# Designing an antibody Fv against a NUDIX hydrolase

The target is a NUDIX hydrolase from Pseudomonadota: MIVSAKAIIRRNDTVLFARNPRNEWELPGGQPEPGESLEDAVRREVLEECGWQIAQVTYHGSASFEVIPGRHVMLVFYVCERDAGDLTPLVTSDERTMFGWIDVDGPRPDDLPQCYWDAVTRA

The starting antibody Fv is: VH: QVQLVQSGAEVKKPGASVKVSCKASGYTFTSYNINWMRQAPGQGLEWMGWINPDEGTTKYADKFQGRVTFTLDTSISTAYMELSRLRSDDTAVYYCARGDEDILALDYWGQGTLVTVSS VL: DVVMTQSPLSLPVTLGQPASISCRSSQSLYNKYVGNALHWYLQKPGQSPQLLIYKASDRASGVPDRFSGSGSGTDFTLKISRVEAEDVGVYYCMQNIQLPFTFGQGTKLEIK

The predicted pose of the binder on its target:
């Protein structure tokens, strides 16, 4: 079974998402490397993808997600809080990654999978 | 020794229905989706849909929605495809194939069932 | 629907010579969890299709190493380093990145 650690990074009433190559919103994150804990994987992936150091990682549930028809992965969600002193700007015009802050108090965007929505709207 | 054995050839008139069986052996039947394809004479392959034997859920290609039904008998490791309101352009060889989640491919195919629709 | 376009559609090849078949998709077949959801099949005359290559580049069990697949995203290639008589048939690429699953039109390989 494929397992992916996913980061919930909040800013007020918004959560950071990235566009994938299929033009859908997904949370930052990725698979653990051999010998890596899921918490360490999510810290590493956020640093790699967003350039941010994470001070606090808190387990926030899991879900099975059908990533393509007939193939599932286990998503494990972590609320990630940035280091209070980390002022590194997010590069929102990266040709390889586009980021967006999605309002979790509004309606779910059509191109944002329900399993991600459930995770980020859960208290 | 994974094997998918399909039922024999059928000749049908327009407006009738046909039911093709696909008996699986050599593996755990409920662990793999069964996909259905067809191939008109001298033509390419067309995916019709799949059934998940563990959950009994189905996906149908839009072209066949409303005319095709996939069913199972898990006690004999057999999948069925029924196509209704047949017309002459439904004449084809129908295939079942096993979908493997690890390789993502249709790794084992039945021998095919010719369905001929003529008046 | 994802449109799969093969070229050439007819491929006469001299025995022992290389062959190359192209498959192009109308959208990316790449997923970061599973890789490229692109597969190659051979349908020999009078037979069911058989899997040759899965996930763009991995050979199925029992497939000779003269068959190789390459490519990523939208452009994929199947190569046969030295064509043998048993390689005659119609080659199909297939995607299962999204529903409905779709096949290329087929490439008929013949010995000239």
């Amino acid at each position: 079974m494929i397992v992916s650690a996913k980061a919930i990074i909040r800013r007020n009433d918004t959560v950071l998402f990235a566009r994938n190559p299929r033009n859908e919103w997904e949370l930052p994150g990725g698979q653990p490397e051999p010998g890596e804990s899921l918490e360490d994987a999510v810290r590493r992936e956020v640093l790699e993808e967003c350039g941010w150091q994470i001070a606090q990682v808190t387990y926030h549930g899991s879900a099975s997600f059908e990533v393509i028809p007939g193939r599932h992965v286990m998503l494990v969600f972590y609320v990630c809080e940035r280091d209070a002193g980390d002022l590194t700007p997010l590069v929102t015009s990266d040709e390889r990654t586009m980021f967006g802050w999605i309002d979790v108090d509004g309606p779910r965007p059509d191109d944002l999978p329900q399993c991600y929505w459930d995770a980020v709207t859960r208290a | 020794q994974v094997q998918l054995v399909q039922s024999g050839a059928e000749v049908k008139k327009p407006g009738a229905s046909v039911k093709v069986s696909c008996k699986a052996s050599g593996y755990t039947f409920t662990s793999y989706n069964i996909n259905w394809m067809r191939q008109a004479p001298g033509q390419g392959l067309e995916w019709m849909g799949w059934i998940n034997p563990d959950e009994g859920t189905t996906k149908y290609a839009d072209k066949f929605q409303g005319r095709v039904t996939f069913t199972l008998d898990t006690s004999i490791s057999t999948a069925y495809m029924e196509l209704s309101r047949l017309r002459s352009d439904d004449t084809a060889v129908y295939y079942c194939a096993r979908g493997d989640e690890d390789i993502l491919a249709l790794d084992y195919w039945g021998q095919g069932t010719l369905v001929t629709v003529s008046s | 629907d994802v449109v799969m376009t093969q070229s050439p559609l007819s491929l006469p090849v001299t025995l022992g010579q290389p062959a190359s078949i192209s498959c192009r998709s109308s959208q990316s077949l790449y997923n970061k969890y599973v890789g490229n959801a692109l597969h190659w099949y051979l349908q020999k005359p009078g037979q069911s299709p058989q899997l040759l290559i899965y996930k763009a580049s991995d050979r199925a069990s029992g497939v000779p190493d003269r068959f190789s697949g390459s490519g990523s995203g939208t452009d994929f290639t199947l190569k046969i380093s030295r064509v043998e008589a048993e390689d005659v048939g119609v080659y199909y690429c297939m995607q299962n990145i999204q529903l409905p699953f779709t096949f290329g039109q087929g490439t008929k390989l013949e010995i000239k």

All structures and binding effects described here are predicted, and none has been measured.

## The light-chain loops and heavy CDR3 around target Ile68 and Pro69

The first mutant changes light tyrosine 30 to arginine and light asparagine 31 to arginine, numbering sequentially along each chain. It is predicted to weaken binding greatly relative to the template, the best design so far. Light Tyr30 only grazes target Arg22, while light Asn31 rests against target Ile68. The mutant cannot be placed reliably on the target, so its contacts are unknown, but two new positive charges may be unwelcome beside an arginine and a nonpolar side chain.

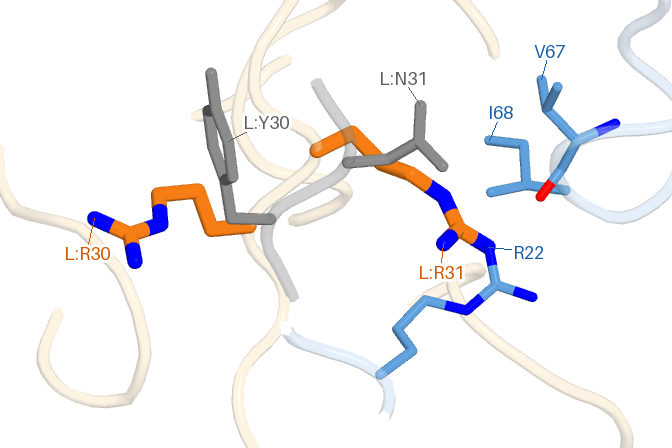
Light tyrosine 30 to arginine and asparagine 31 to arginine are overlaid on the template's pose, with old side chains gray, new ones orange, and target Arg22, Val67 and Ile68 blue. In every panel, a dashed line is a polar contact in that particular model; a bond that most other predictions lack is treated as absent in the text.

Changing heavy leucine 104 to glycine and light isoleucine 97 to asparagine is expected to reduce affinity. Both original residues lie against target Ile68, and the leucine also meets target Arg71. No dependable binding mode emerges for the mutant. Removing one side chain and making the other polar probably uncovers Ile68, though their effects cannot be separated.

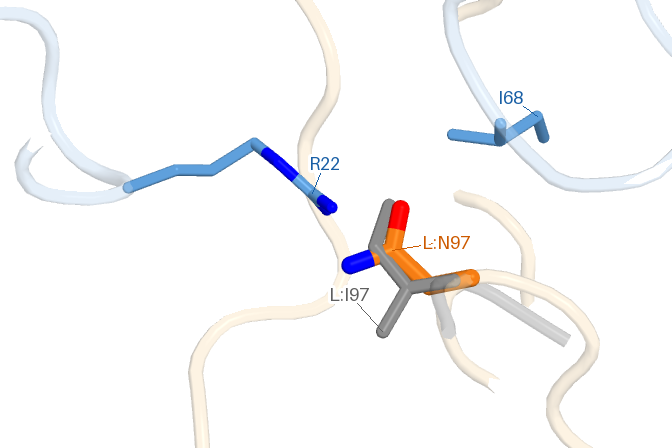
Light isoleucine 97 to asparagine is shown with target Arg22 and Ile68.

A single change, light valine 34 to glutamine, is predicted to weaken binding sharply. The valine fits against target Ile68 and Arg71. Where the glutamine would sit is uncertain, but a longer, polar side chain plausibly suits this spot less than a compact hydrophobic one.

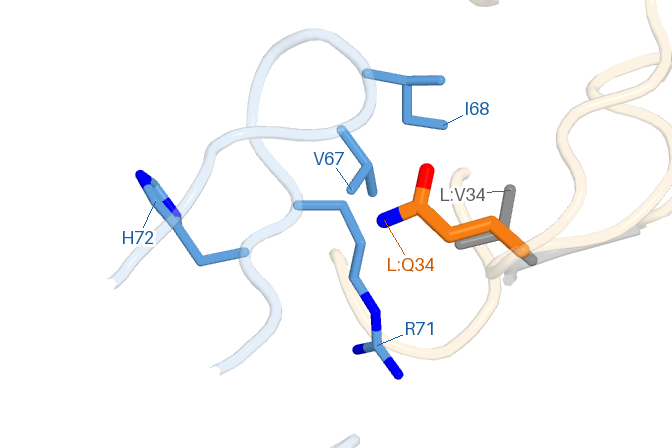
Light valine 34 to glutamine is overlaid on the template's pose near target Val67, Ile68, Arg71 and His72.

With light phenylalanine 101 to tyrosine, affinity is expected to fall. The phenylalanine ring contacts target Pro69, and tyrosine adds only a hydroxyl. That group may lack room or a hydrogen-bond partner, although the modelled complex is too uncertain to tell.

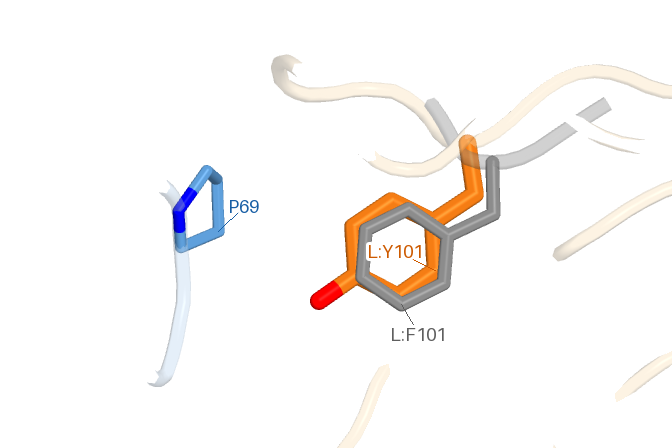
Light phenylalanine 101 to tyrosine appears beside target Pro69.

Changing light glutamine 98 to isoleucine leaves predicted binding about the same. The glutamine just brushes target Pro69, and the isoleucine makes no lasting contact. Elsewhere, light Asn31 gains a hydrogen bond to the backbone of target Val67, without evident benefit. The starting design remains the template.

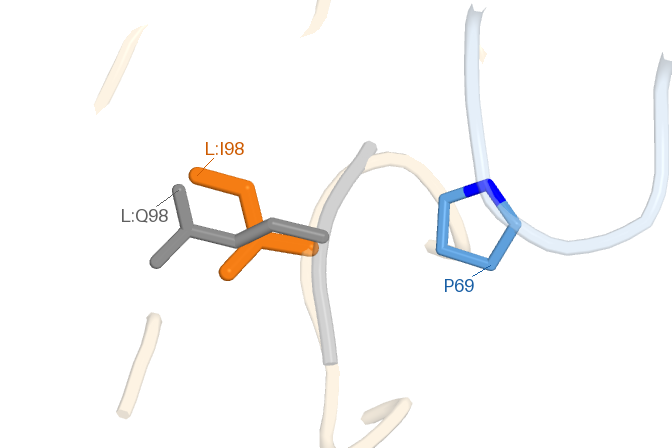
Light glutamine 98 to isoleucine is drawn with target Pro69.

Pairing heavy aspartate 102 to leucine with light valine 34 to proline is expected to reduce affinity. In the template, the aspartate forms a salt bridge with target Arg71, and the valine touches both Arg71 and target Ile68. The new contacts are unresolved. Leucine cannot supply the charge and proline may distort light CDR1, so either could be responsible.

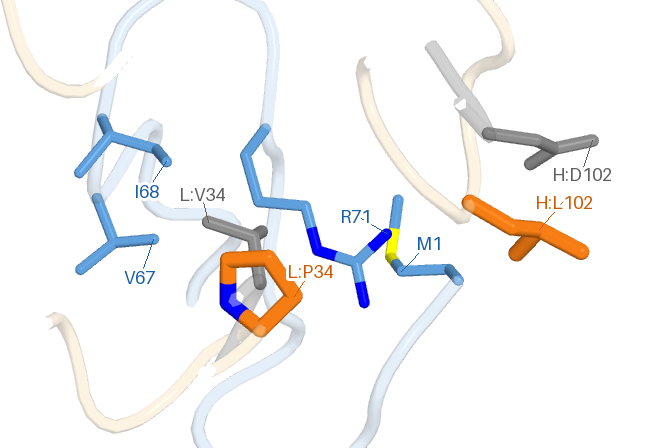
Light valine 34 to proline and heavy aspartate 102 to leucine are shown with target Met1, Val67, Ile68 and Arg71.

## Light CDR1 near target Lys6, and heavy CDR3 near target Arg71

The next mutant combines light tyrosine 30 to histidine with light lysine 32 to arginine, and its expected affinity is essentially unchanged. Light His30 loses the faint contact with target Arg22. Light Arg32 keeps the lysine's salt bridge to target Glu26, adds one to target Glu49, and hydrogen-bonds to the backbone of target Gly29. However, it stays near target Lys6 and also approaches target Arg96, so repulsion may offset the gains. Neither change is kept.

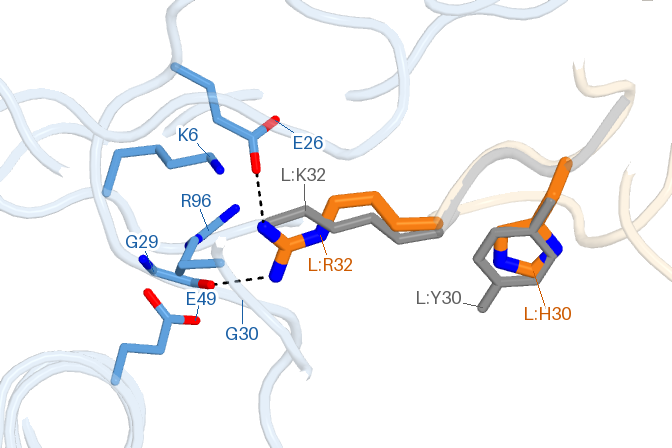
Light lysine 32 to arginine and tyrosine 30 to histidine appear with target Lys6, Glu26, Gly29, Glu49 and Arg96.

Together, light tyrosine 33 to tryptophan and light leucine 99 to glycine are predicted to weaken binding. The tyrosine lies against target Ile2, Ser4, Val67 and Val73 and hydrogen-bonds to target Ser4 and Lys6, while the leucine covers target Pro69. Without a trustworthy structure for the mutant, the cause is open: tryptophan may disrupt those hydrogen bonds, or glycine may leave Pro69 exposed.

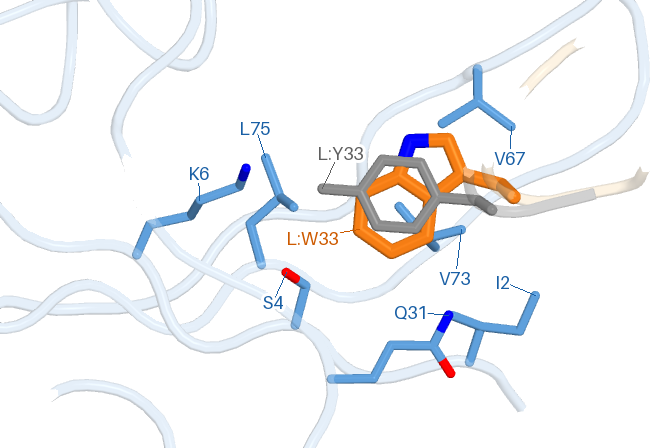
Light tyrosine 33 to tryptophan is shown among target Ile2, Ser4, Lys6, Val67 and Val73.

A large reduction in affinity is expected from heavy aspartate 102 to tryptophan with light asparagine 31 to leucine. The aspartate pairs with target Arg71 and the asparagine meets target Ile68, but their replacements cannot be located with confidence. Loss of the salt bridge is a plausible contributor, as is a poor fit of either new side chain.

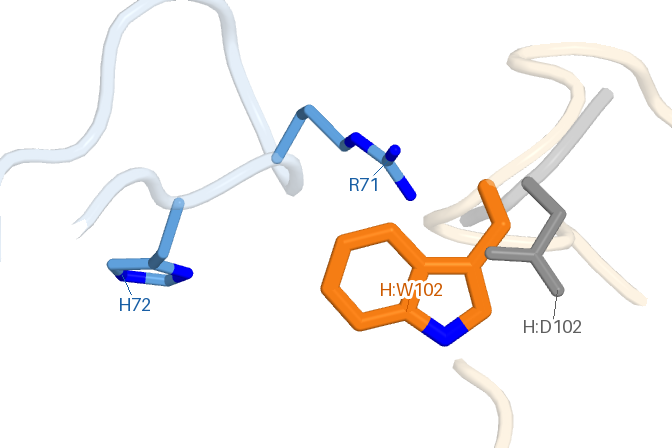
Heavy aspartate 102 to tryptophan is overlaid on the template's pose beside target Arg71 and His72.

Changing light tyrosine 33 to isoleucine and light phenylalanine 101 to threonine is predicted to weaken binding severely. The mutant has no well-defined position on the target. Isoleucine cannot reproduce the tyrosine's hydrogen bonds to target Ser4 and Lys6, and threonine offers target Pro69 less surface than the ring does. Both losses may matter.

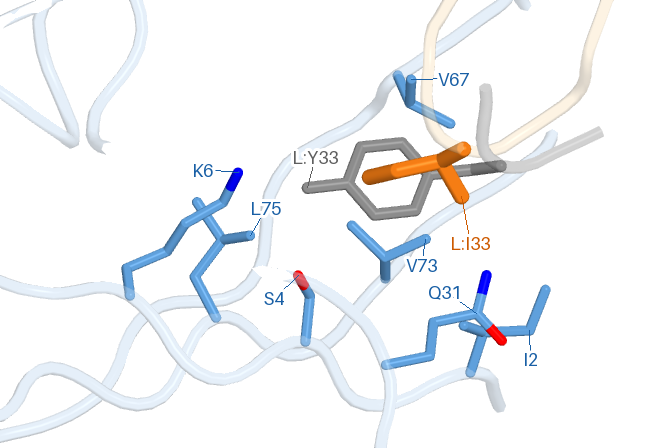
Light tyrosine 33 to isoleucine is drawn among target Ile2, Ser4, Lys6, Val67 and Val73.

Heavy glutamate 101 to leucine, combined with heavy isoleucine 103 to lysine, is expected to have little effect on affinity. The glutamate leans on target Arg71 and makes a backbone hydrogen bond to it, whereas the leucine only skims target Gly70 and Arg71. Heavy position 103 has no consistent contact in either form. The glutamate's contacts thus seem dispensable, and the template stays as it is.

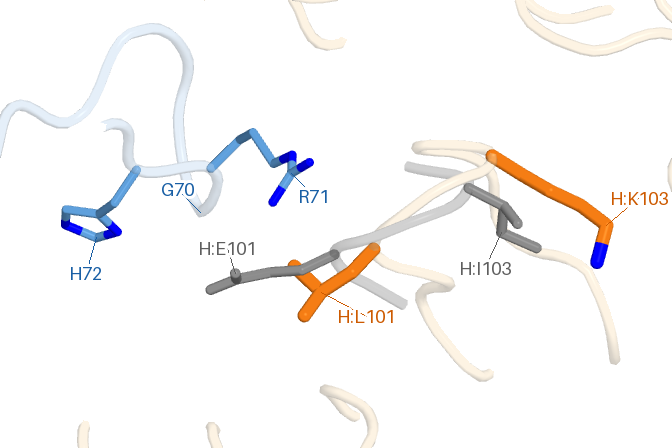
Heavy glutamate 101 to leucine and isoleucine 103 to lysine appear with target Gly70, Arg71 and His72.

A single change, light tyrosine 33 to glutamate, is predicted to strengthen binding greatly. The glutamate retains a hydrogen bond to target Ser4 and contact with target Val73, but gives up the ring's other packing. It forms a salt bridge with target Lys6 in place of a hydrogen bond, and adds side-chain and backbone hydrogen bonds to target Gln31. This suggests that complementing the lysine's charge is worth more here than aromatic bulk.

Shifts elsewhere may contribute. Heavy Glu101 gains a salt bridge to target Arg71 and a hydrogen bond to the backbone of target His72, and light Ser28 settles against target Pro21, while light Lys32 loses its bridge to target Glu26. This mutant becomes the template.

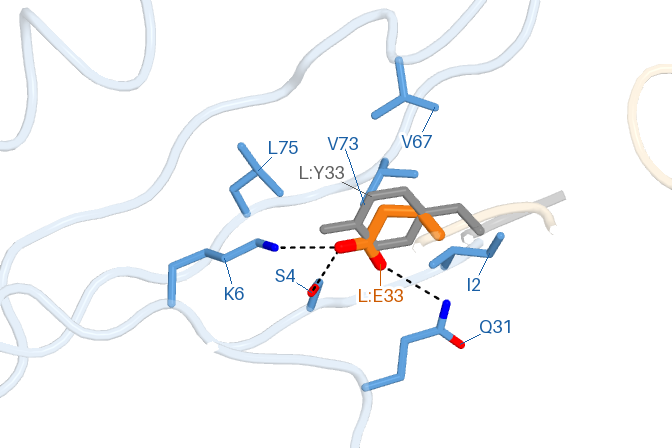
Light tyrosine 33 to glutamate is shown among target Ser4, Lys6, Gln31, Val67 and Val73.

On this template, heavy threonine 58 to alanine with heavy glutamate 101 to leucine is expected to enhance affinity. Neither residue at heavy position 58, in CDR2, holds a contact with the target. Heavy Glu101 touches target Gly70 and Arg71 and makes the two polar links just described, whereas Leu101 makes only a backbone hydrogen bond to Arg71. These contacts do not explain the gain, and neither change can be credited alone. Both are carried into the new template.

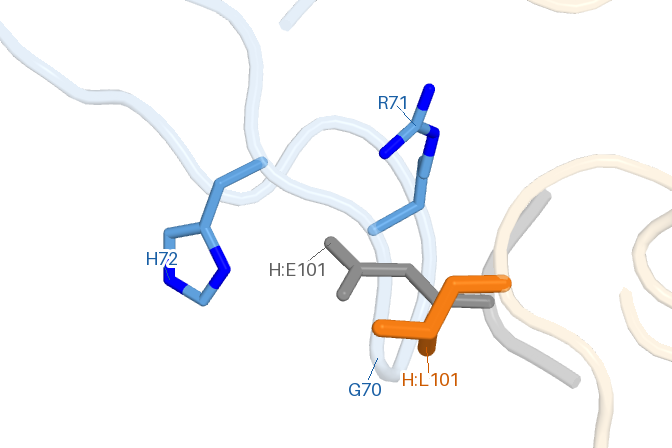
Heavy glutamate 101 to leucine is drawn beside target Gly70, Arg71 and His72.

## Light CDR3 near target Arg22

Changing light glutamine 98 to glutamate is predicted to leave binding much as it is. The glutamine now hydrogen-bonds to target Arg22, and the glutamate turns that link into a salt bridge. The cost of drawing a charge away from water may cancel the added attraction. The change is not adopted.

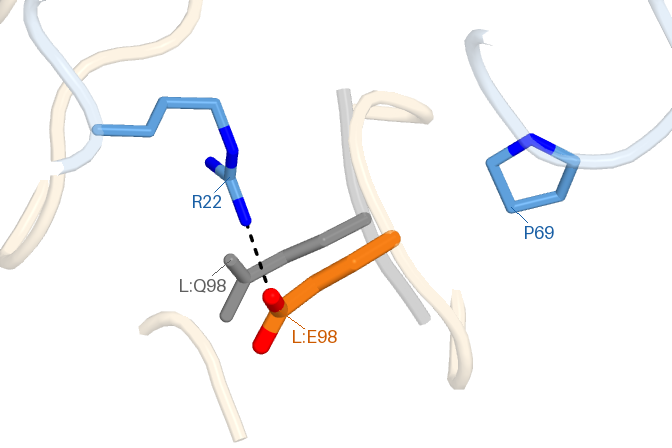
Light glutamine 98 to glutamate appears with target Arg22 and Pro69.

## The interface as a whole

The best design carries light tyrosine 33 to glutamate, heavy threonine 58 to alanine and heavy glutamate 101 to leucine. It is predicted to bind far more strongly than the starting Fv, with moderate confidence in the modelled interface.

Its sequence is: VH: QVQLVQSGAEVKKPGASVKVSCKASGYTFTSYNINWMRQAPGQGLEWMGWINPDEGTAKYADKFQGRVTFTLDTSISTAYMELSRLRSDDTAVYYCARGDLDILALDYWGQGTLVTVSS VL: DVVMTQSPLSLPVTLGQPASISCRSSQSLYNKEVGNALHWYLQKPGQSPQLLIYKASDRASGVPDRFSGSGSGTDFTLKISRVEAEDVGVYYCMQNIQLPFTFGQGTKLEIK

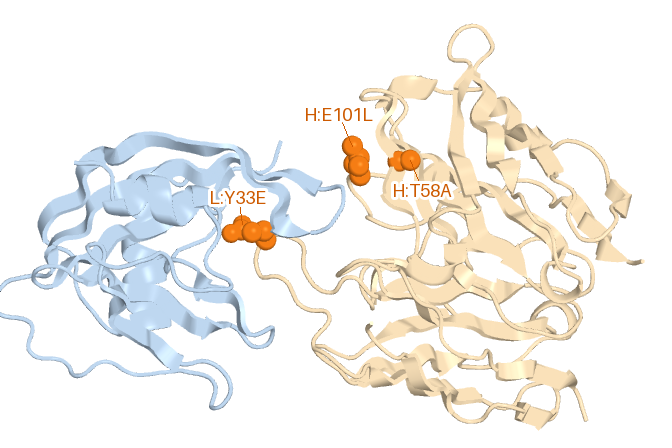
The whole final complex shows the target in pale blue and the binder in pale orange, with side chains that differ from the start as orange spheres.

The predictions most clearly favor glutamate at light position 33, facing target Lys6, Ser4 and Gln31. They also favor hydrophobic cover for target Ile68, from light Val34, light Ile97 and heavy Leu104, and for target Pro69, from light Leu99, light Phe101 and the untested heavy Trp50. Heavy Asp102 opposite target Arg71 and light Asn31 beside Ile68 appear worth keeping, though the evidence comes only from paired changes.

Light position 98 and heavy position 101 tolerate both charged and nonpolar side chains, and an extra salt bridge does not always raise expected affinity. The predictions argue against glutamine at light position 34 and tyrosine at light position 101 and, more tentatively, against paired arginines at light positions 30 and 31 or shrinking the side chains around target Ile68 and Pro69.